The target is a bacterial ACT domain-containing protein.

Target sequence: MAVRKPAHALLLVHVTDRLKKAPSVQKSLSNFGDAIRTRLGLHEIGEGYSSPEGVLVLDIAGEARAKELKQALDRIEGIESKLVVFRH

Starting binder: RIEVYVEYPVKDEEDAEEFLELILKKLEKKFKAKAHSQYVEPKDKNRRKLGIDVDPPEDISLLDLAEIMAEIMVEIREEMRNGRKFFIIPN

Structure prediction before any mutation:
């Protein structure tokens, strides 16, 4: 039963070690490639320095798919995610 | 300094230029921001990649910045709504 139009769901993913966790994160993301649109990544930089800590912001088509991806990512050690849903 | 990497879908060059203008304007409104690179993914003609360096206030956490970026992404999509199609991913 459809209750309302698809909402804009964003998943904020905090990654403590991007290089070490990249294979696990990418595997989860590939299972949802059909639902992920815009990807945004953030990390600190400096002279000769790129922080291993980072955050991904994922624009996901569909709240249900976003919740599924959140569950998959939260199972990865060193990963914490927060679902943000915008309804306009 | 924070590096912002964005990978986003585009329909055409006009669509890509509109996105770039909006994200830079919104970032400059909130922070000192300057695009340092823009590149085209040769094998994926419907997506673009953009790198932006942002100098936020020292007190902002990475997660707080991510929430601001999420808000900006939503604002851009709403402002470009009539000129951009949203995909619900097909099978």
């Amino acid at each position: 039963m459809a209750v309302r139009k698809p909402a804009h769901a964003l998943l904020l993913v905090h990654v403590t070690d991007r290089l070490k966790k990249a294979p696990s994160v990418q595997k989860s993301l590939s299972n949802f490639g059909d639902a992920i649109r815009t990807r945004l990544g953030l990390h600190e930089i400096g002279e000769g320095y790129s922080s291993p800590e980072g955050v991904l912001v994922l624009d996901i088509a569909g709240e249900a798919r976003a919740k599924e991806l959140k569950q998959a990512l939260d199972r990865i050690e060193g990963i914490e995610s927060k679902l943000v849903v915008f309804r306009h | 300094r924070i590096e912002v990497y964005v990978e986003y879908p585009v329909k055409d060059e006009e669509d890509a230029e509109e996105f770039l203008e909006l994200i830079l304007k919104k970032l400059e409104k909130k922070f000192k921001a300057k695009a340092h690179s823009q590149y085209v993914e040769p094998k994926d003609k419907n997506r673009r990649k953009l790198g932006i360096d942002v100098d936020p206030p020292e007190d902002i956490s990475l997660l707080d910045l991510a929430e601001i970026m999420a808000e900006i992404m939503v604002e851009i999509r709403e402002e470009m709504r009539n000129g951009r199609k949203f995909f619900i991913i097909p099978n």

The structures and binding outcomes that follow are all computer predictions, not measurements.

## Mutant 1: Ala70Gly

Ala70, in the binder's second helix, lightly brushes the target's Leu10, Leu12 and Val57. Relative to the starting design, our first parent, Ala70Gly is predicted to bind about the same. Glycine stays just within reach of Leu10 and Val57, so the methyl group seems to contribute little. The parent stays.

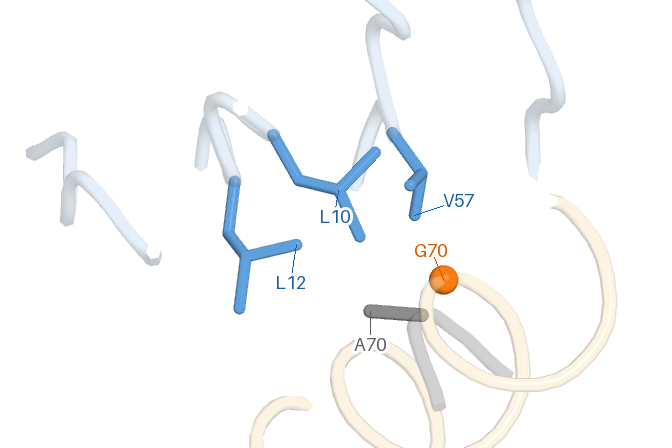
Ala70Gly beside the target's Leu10, Leu12 and Val57, with the old side chain gray, the new one orange and target residues blue. Dashes in these pictures mark polar contacts in a single prediction; the text goes by what most predictions agree on, which may be fewer bonds.

## Mutant 2: Ile2Leu, Leu62Gln, Met69Ile

Ile2, in the binder's first strand, lies against the target's Leu42, His43 and Glu44. In the second helix, Leu62 covers the target's Leu42 and Glu53 through Val55, while Met69 meets Leu40 and Leu42. Under these substitutions, predicted affinity falls sharply, and we keep the parent. The mutant cannot be placed reliably, leaving no contacts to interpret. A polar glutamine on a greasy patch is a plausible cause, but all three changes disturb the surroundings of the target's Leu42.

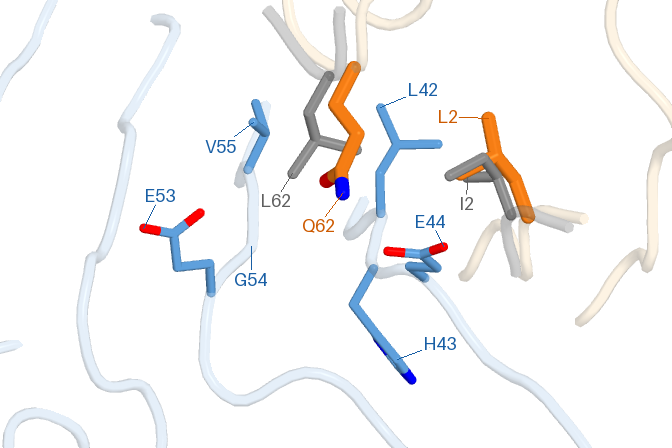
Leu62Gln and Ile2Leu with the target's Leu42 to Glu44 and Glu53 to Val55.

## Mutant 3: Met73Leu

Met73 reaches from the second helix to the target's Leu10, Thr38, Leu40 and Val57. With Met73Leu, the binder is predicted to grip far better, and this becomes the parent. Leucine concentrates on Leu10 and Leu40, and the binder's Arg77 gains a hydrogen bond to the target's Thr38. Since leucine touches less than methionine, the advantage is probably fit: a compact, less flexible side chain may let the helix settle against the sheet.

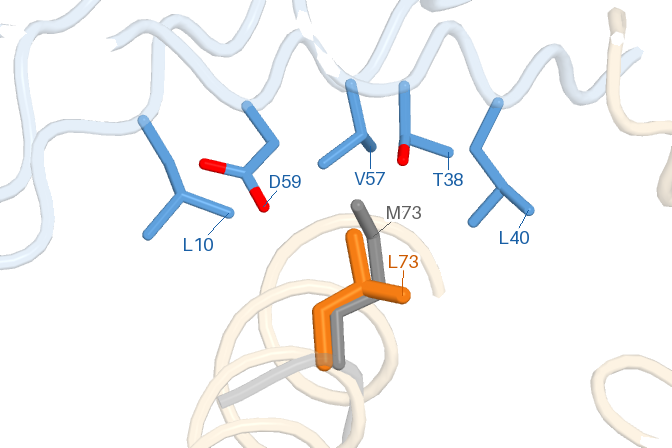
Met73Leu among the target's Leu10, Thr38, Leu40 and Val57.

## Mutant 4: Glu3His, Tyr5Glu, Glu7Gln

These first-strand residues pair through their backbones with the target's His43, Gly41 and Arg39, respectively. Glu3 also hydrogen-bonds to His43, Tyr5 leans on Gly41 and His43, and Glu7 forms a salt bridge with Arg39. Relative to the parent, the mutant is predicted to bind better, and all three substitutions are carried forward. The backbone pairing survives, and His3 rests against the target's His43 and Ile45, but the extra hydrogen bond, the tyrosine packing and the salt bridge disappear. The contacts do not explain the gain, and no single substitution can claim it.

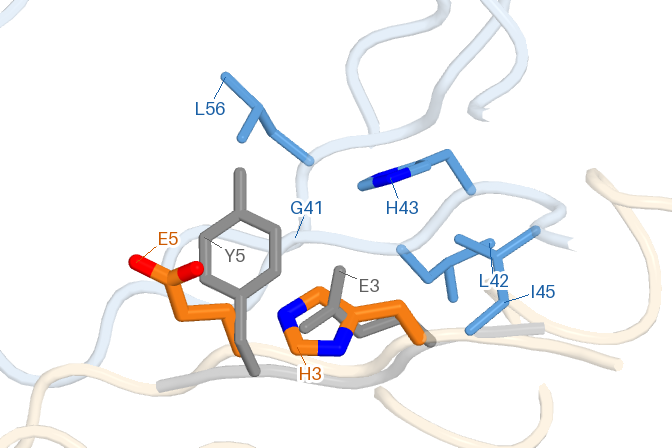
Glu3His and Tyr5Glu along the target's Gly41, Leu42, His43 and Ile45.

## Mutant 5: Arg1Val, Phe19Gln, Arg47Val

Arg1 pairs with the target's Ile45, Phe19 in the first helix grazes its Thr38, and Arg47 in the third strand hydrogen-bonds to the backbone of its Arg37. Under these substitutions, predicted affinity drops, so the parent stays. Val1 preserves the pairing, whereas Gln19 and Val47 have no lasting contact with the target. The lost hydrogen bond may matter, or removing phenylalanine may loosen the binder's own fold.

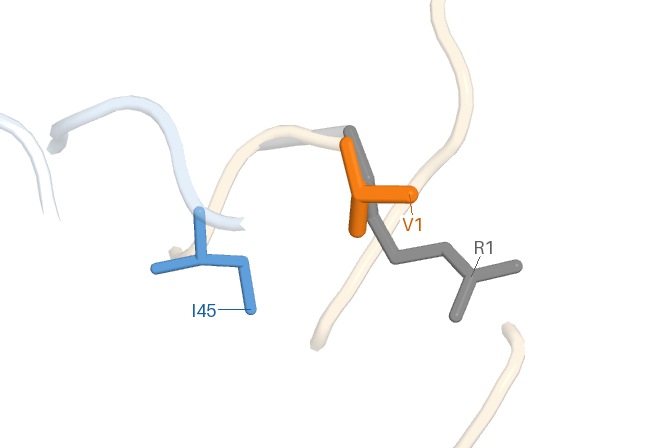
Arg1Val next to the target's Ile45.

## Mutant 6: Glu5Asp, Leu73Phe

Glu5 pairs with the target's Gly41, and Leu73 now sits against its Leu10, Thr38 and Leu40. With both replaced, the modelled grip is far worse, and neither change is kept. Asp5 still pairs, while Phe73 retains Thr38 and Leu40 but loses Leu10. I suspect the ring is too bulky for this site, although aspartate, a poor strand former, could share the blame.

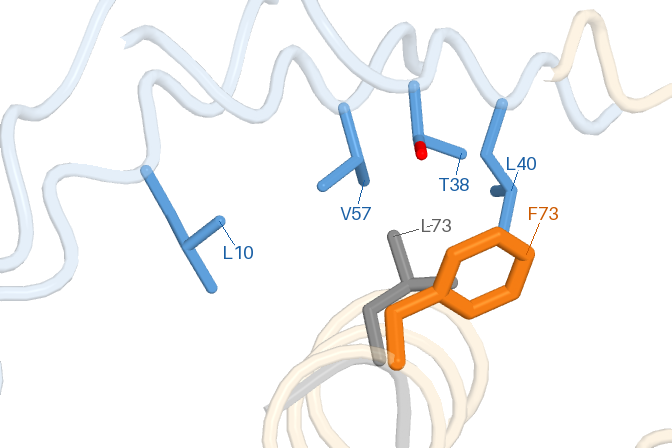
Leu73Phe among the target's Leu10, Thr38, Leu40 and Val57.

## Mutant 7: Ile88Phe

Ile88 lies in the binder's C-terminal loop, without any persistent target contact. Relative to the parent, Ile88Phe is expected to bind about the same. Phenylalanine finds no stable partner either, which likely explains the indifference. We keep isoleucine.

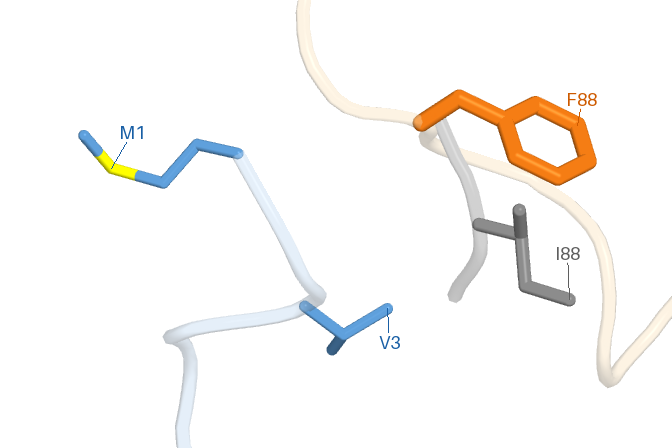
Ile88Phe with the target's Met1 and Val3.

## Mutant 8: Ile89Asn

The neighboring Ile89 just reaches the target's Arg4. Under Ile89Asn, predicted affinity hardly moves, and the parent stays. Asparagine skims the target's Gly33 instead, suggesting a mobile tail trading one marginal contact for another.

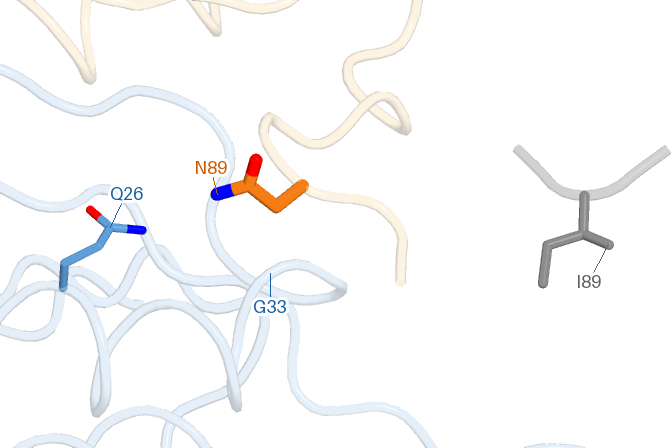
Ile89Asn with the target's Gln26 and Gly33, the old binder overlaid on the new pose.

## Mutant 9: Met69Leu, Leu73Met

Met69 rests on the target's Leu40, one helical turn from Leu73 and its contacts with Leu10, Thr38 and Leu40. With the two residue types swapped, the binder is expected to grip far worse, so the parent stays. Leu69 adds the target's Leu42, but Met73 loses Leu10. Given the earlier result for Met73Leu alone, the reversion at 73 is the likelier cause.

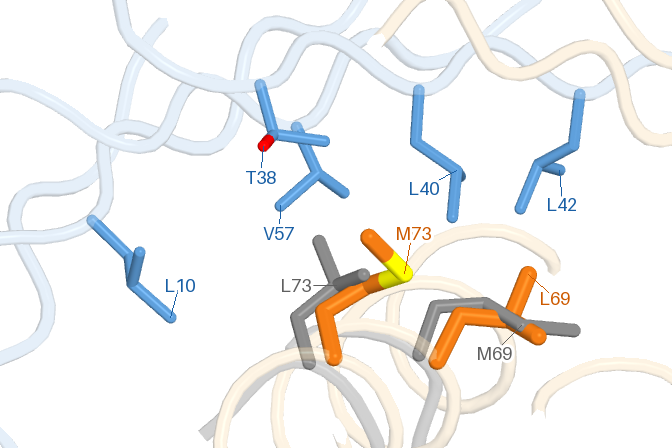
Leu73Met and Met69Leu facing the target's Leu10, Thr38, Leu40, Leu42 and Val57.

## Mutant 10: Arg77Lys

Arg77, late in the second helix, lies against the target's His8 and Arg37 and forms a salt bridge with its Asp59. Relative to the parent, Arg77Lys is predicted to bind about equally well. Lysine keeps the salt bridge, hydrogen-bonds to His8 and remains near the like-charged Arg37. Either cation appears to serve, and arginine stays.

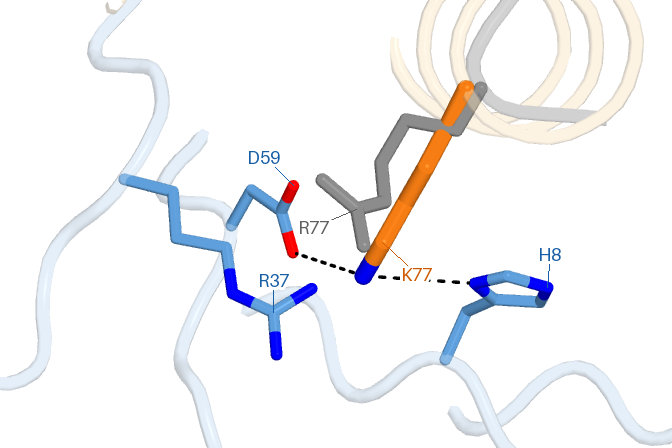
Arg77Lys among the target's His8, Arg37 and Asp59.

## Mutant 11: Val6Glu, Met69Tyr

Val6 and Met69 converge on the target's Leu40 from strand and helix. Under these substitutions, computed affinity falls steeply, and we retain the parent. Both new residues still reach Leu40, and Glu6 adds the target's Thr38, but the binder's Val4 loses Leu40 and its Leu73 loses Thr38. Burying a carboxylate beside a large ring probably disrupts this hydrophobic cluster, though the two effects cannot be separated.

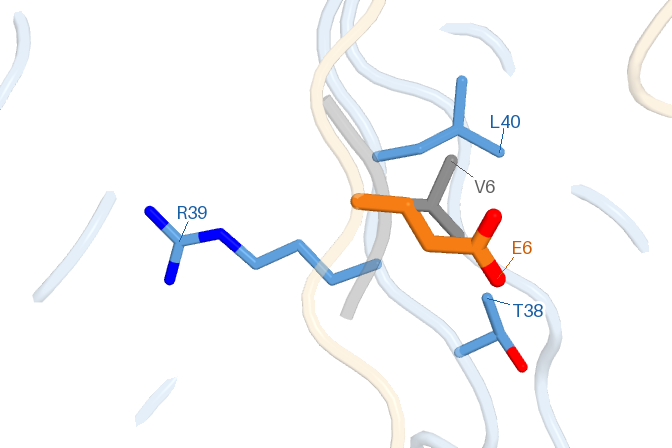
Val6Glu beside the target's Thr38, Arg39 and Leu40.

## Mutant 12: Ile2Ser, Glu5Asp, Met69Leu

Ile2 lies along the target's His43 and Glu44, Glu5 pairs with its Gly41, and Met69 touches its Leu40. With all three changed, the predicted grip is worse, and the parent stays. Ser2 only skims the target strand, a plausible cost, while Asp5 keeps its pairing and Leu69 again adds the target's Leu42. Glu5Asp and Met69Leu each fare worse alongside a substitution at 73, which points to that position in those larger losses.

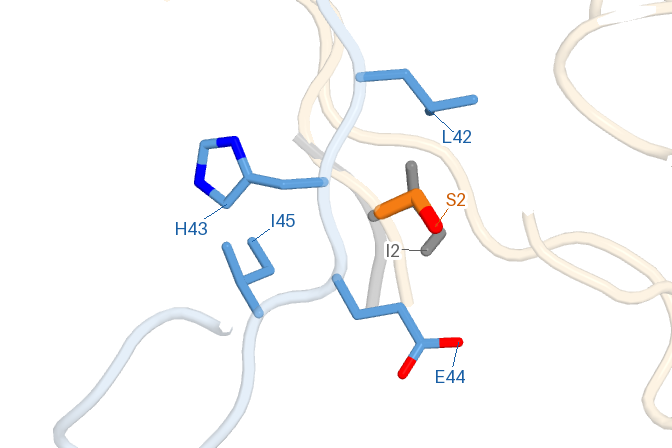
Ile2Ser along the target's Leu42, His43, Glu44 and Ile45.

## Mutant 13: Asp53Trp

The binder's Asp53, in its third strand, touches the target's Ile45. Relative to the parent, Asp53Trp is expected to bind much the same. The indole merely grazes Ile45, apparently finding no pocket to fill. Aspartate stays.

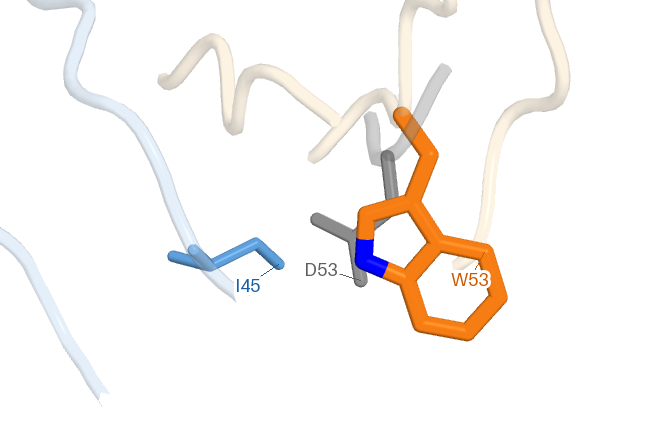
Asp53Trp next to the target's Ile45.

## Mutant 14: Pro9Gly, Val54Phe

Pro9, at the end of the binder's first strand, rests against the target's Arg37, while its Val54 in the third strand has no regular target contact. Under this pair, predicted affinity rises, giving us a new parent. Gly9 only brushes Arg37 and Phe54 stays clear of the target, but the binder's Leu62 regains the target's Leu42, Gly54 and Val55. The effect looks indirect, perhaps through a freer strand end or altered packing within the binder, and neither substitution is tested alone.

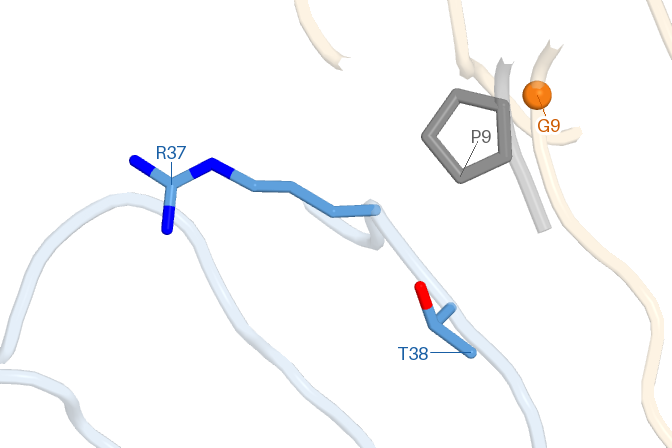
Pro9Gly beside the target's Arg37 and Thr38.

## Mutant 15: Arg1Met, Ile89Asn

Arg1 still pairs with the target's Ile45. In this parent, Ile89 makes a backbone hydrogen bond to the target's Gly33 and nestles against its Ile36 and Arg39. With both replaced, the modelled grip is about the same, and the parent stays. Met1 keeps the pairing, while Asn89 retains only glancing contact with the target's Gly33 and Asp34. The tail's docking therefore seems worth little, however convincing it looks.

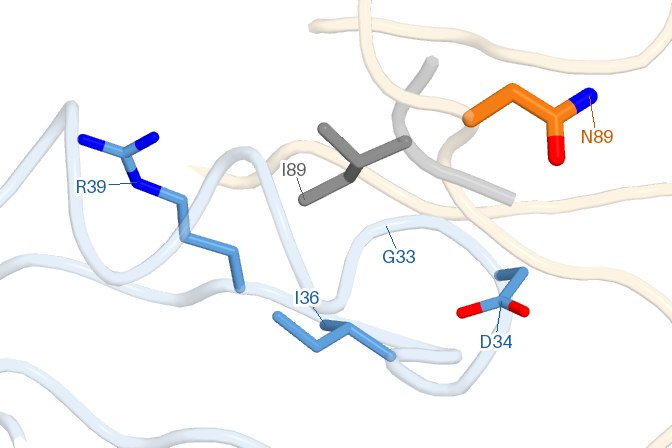
Ile89Asn with the target's Gly33, Asp34, Ile36 and Arg39.

## Mutant 16: Ala66Ser

Ala66, in the second helix, faces the target's Leu12 and Val55. Relative to the parent, Ala66Ser is predicted to bind about as well. Serine keeps Val55 and loses Leu12, and is presumably small enough to be accommodated. We keep alanine.

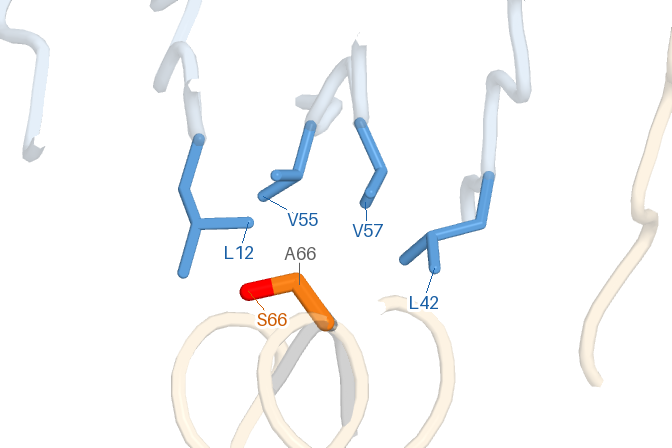
Ala66Ser facing the target's Leu12, Leu42, Val55 and Val57.

## Mutant 17: Val6Ile, Leu62Phe, Arg77Glu

Val6 touches the target's Leu40, Leu62 covers its Leu42 and Glu53 through Val55, and Arg77 lies against its His8 and Arg37. Under these substitutions, predicted affinity declines, so the parent stays. Ile6 keeps Leu40, and Phe62 loses the target's Gly54. Glu77 gains a salt bridge with Arg37 but sits near the target's Asp59. That repulsion may offset the new bridge, though added bulk at 6 or 62 could also be responsible.

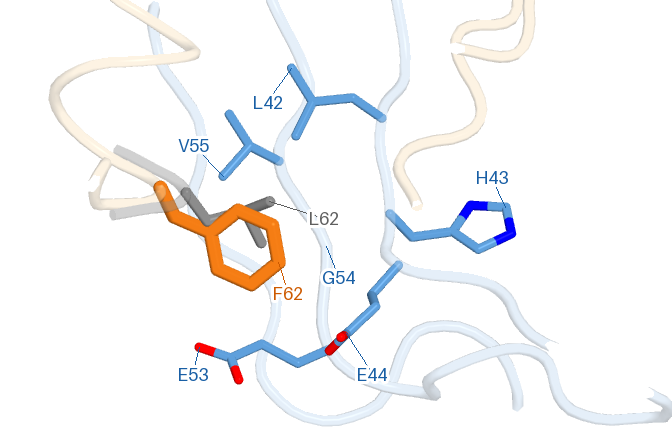
Leu62Phe with the target's Leu42 to Glu44 and Glu53 to Val55.

## Mutant 18: Ser61Thr, Leu62Ile, Leu73Met

Ser61, in the loop before the second helix, stays off the target. Leu62 occupies its patch by the target's Leu42, and Leu73 meets the target's Thr38 and Leu40. With these substitutions, the binder is expected to grip worse, and none is kept. Thr61 remains out of contact, Ile62 keeps leucine's partners, and Met73 extends to the target's Val57 and Asp59. Methionine again touches more without evident benefit, though beta-branched isoleucine may also suit the helix less well.

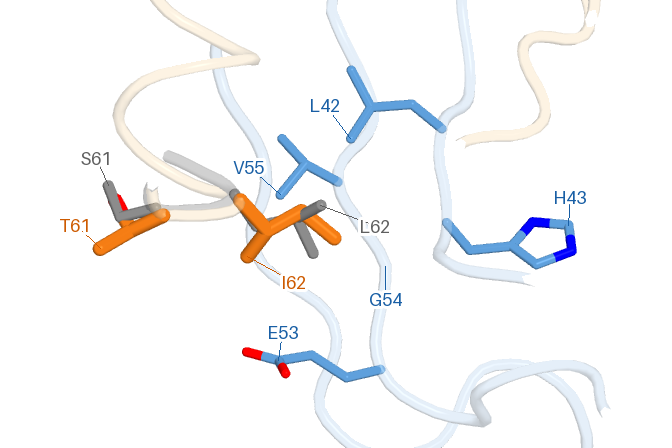
Leu62Ile and Ser61Thr with the target's Leu42, His43 and Glu53 to Val55.

## Mutant 19: Phe87Tyr

Phe87, in the C-terminal loop, lies against the target's Ile36 and Arg37. Relative to the parent, Phe87Tyr is expected to bind about the same, so phenylalanine stays. Tyrosine additionally reaches the target's Asp34, Ala35 and Ala61, but these peripheral contacts seem to add little.

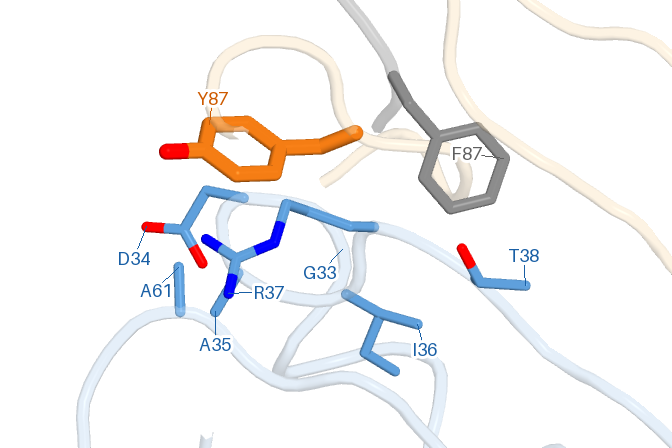
Phe87Tyr beside the target's Gly33 to Thr38 and Ala61.

## What the target asks of a binder

The best design is mutant 14, carrying Glu3His, Tyr5Glu, Glu7Gln, Pro9Gly, Val54Phe and Met73Leu. Its interface is modelled with confidence, and it is predicted to bind far better than the starting design.

Final binder: RIHVEVQYGVKDEEDAEEFLELILKKLEKKFKAKAHSQYVEPKDKNRRKLGIDFDPPEDISLLDLAEIMAEILVEIREEMRNGRKFFIIPN

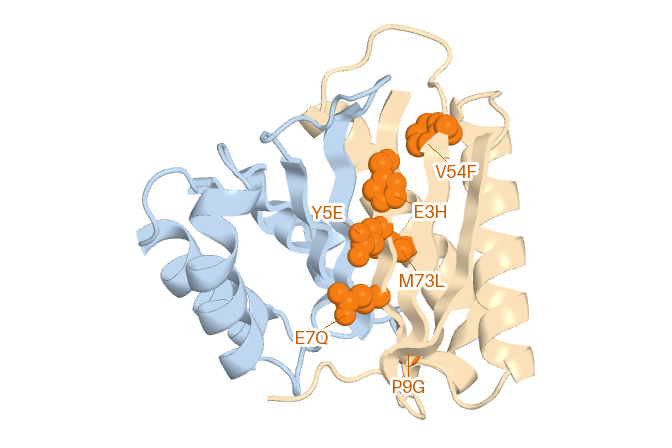
The final complex, with the target pale blue, the binder pale orange and side chains that differ from the start as orange spheres.

The predictions favor a binder that extends the target's sheet and lays a helix across its hydrophobic face. Binder positions 1, 3, 5 and 7 pair with the target's Ile45, His43, Gly41 and Arg39 through the backbone, leaving room for varied side chains. Between them, Ile2 lies along the target strand, and Val4 and Val6 supply compact hydrophobic cover for the target's Leu40.

On the helix, the clearest preference is leucine at 73, beside the target's Thr38 and Leu40. Leu62, Leu65 and Met69 surround the target's Leu42, and Val74 meets its Leu10 and Phe86. Small residues serve at 66 and 70, Glu67 offers a salt bridge to the target's Lys82, and either arginine or lysine suits 77. Substitutions at binder positions 53 and 87 to 89 make little predicted difference.

The predictions argue against methionine at 73. More tentatively, because these changes come only in combinations, they disfavor aromatic rings at 62, 69 and 73, polar or charged residues at 2, 6 and 62, and an acid at 77.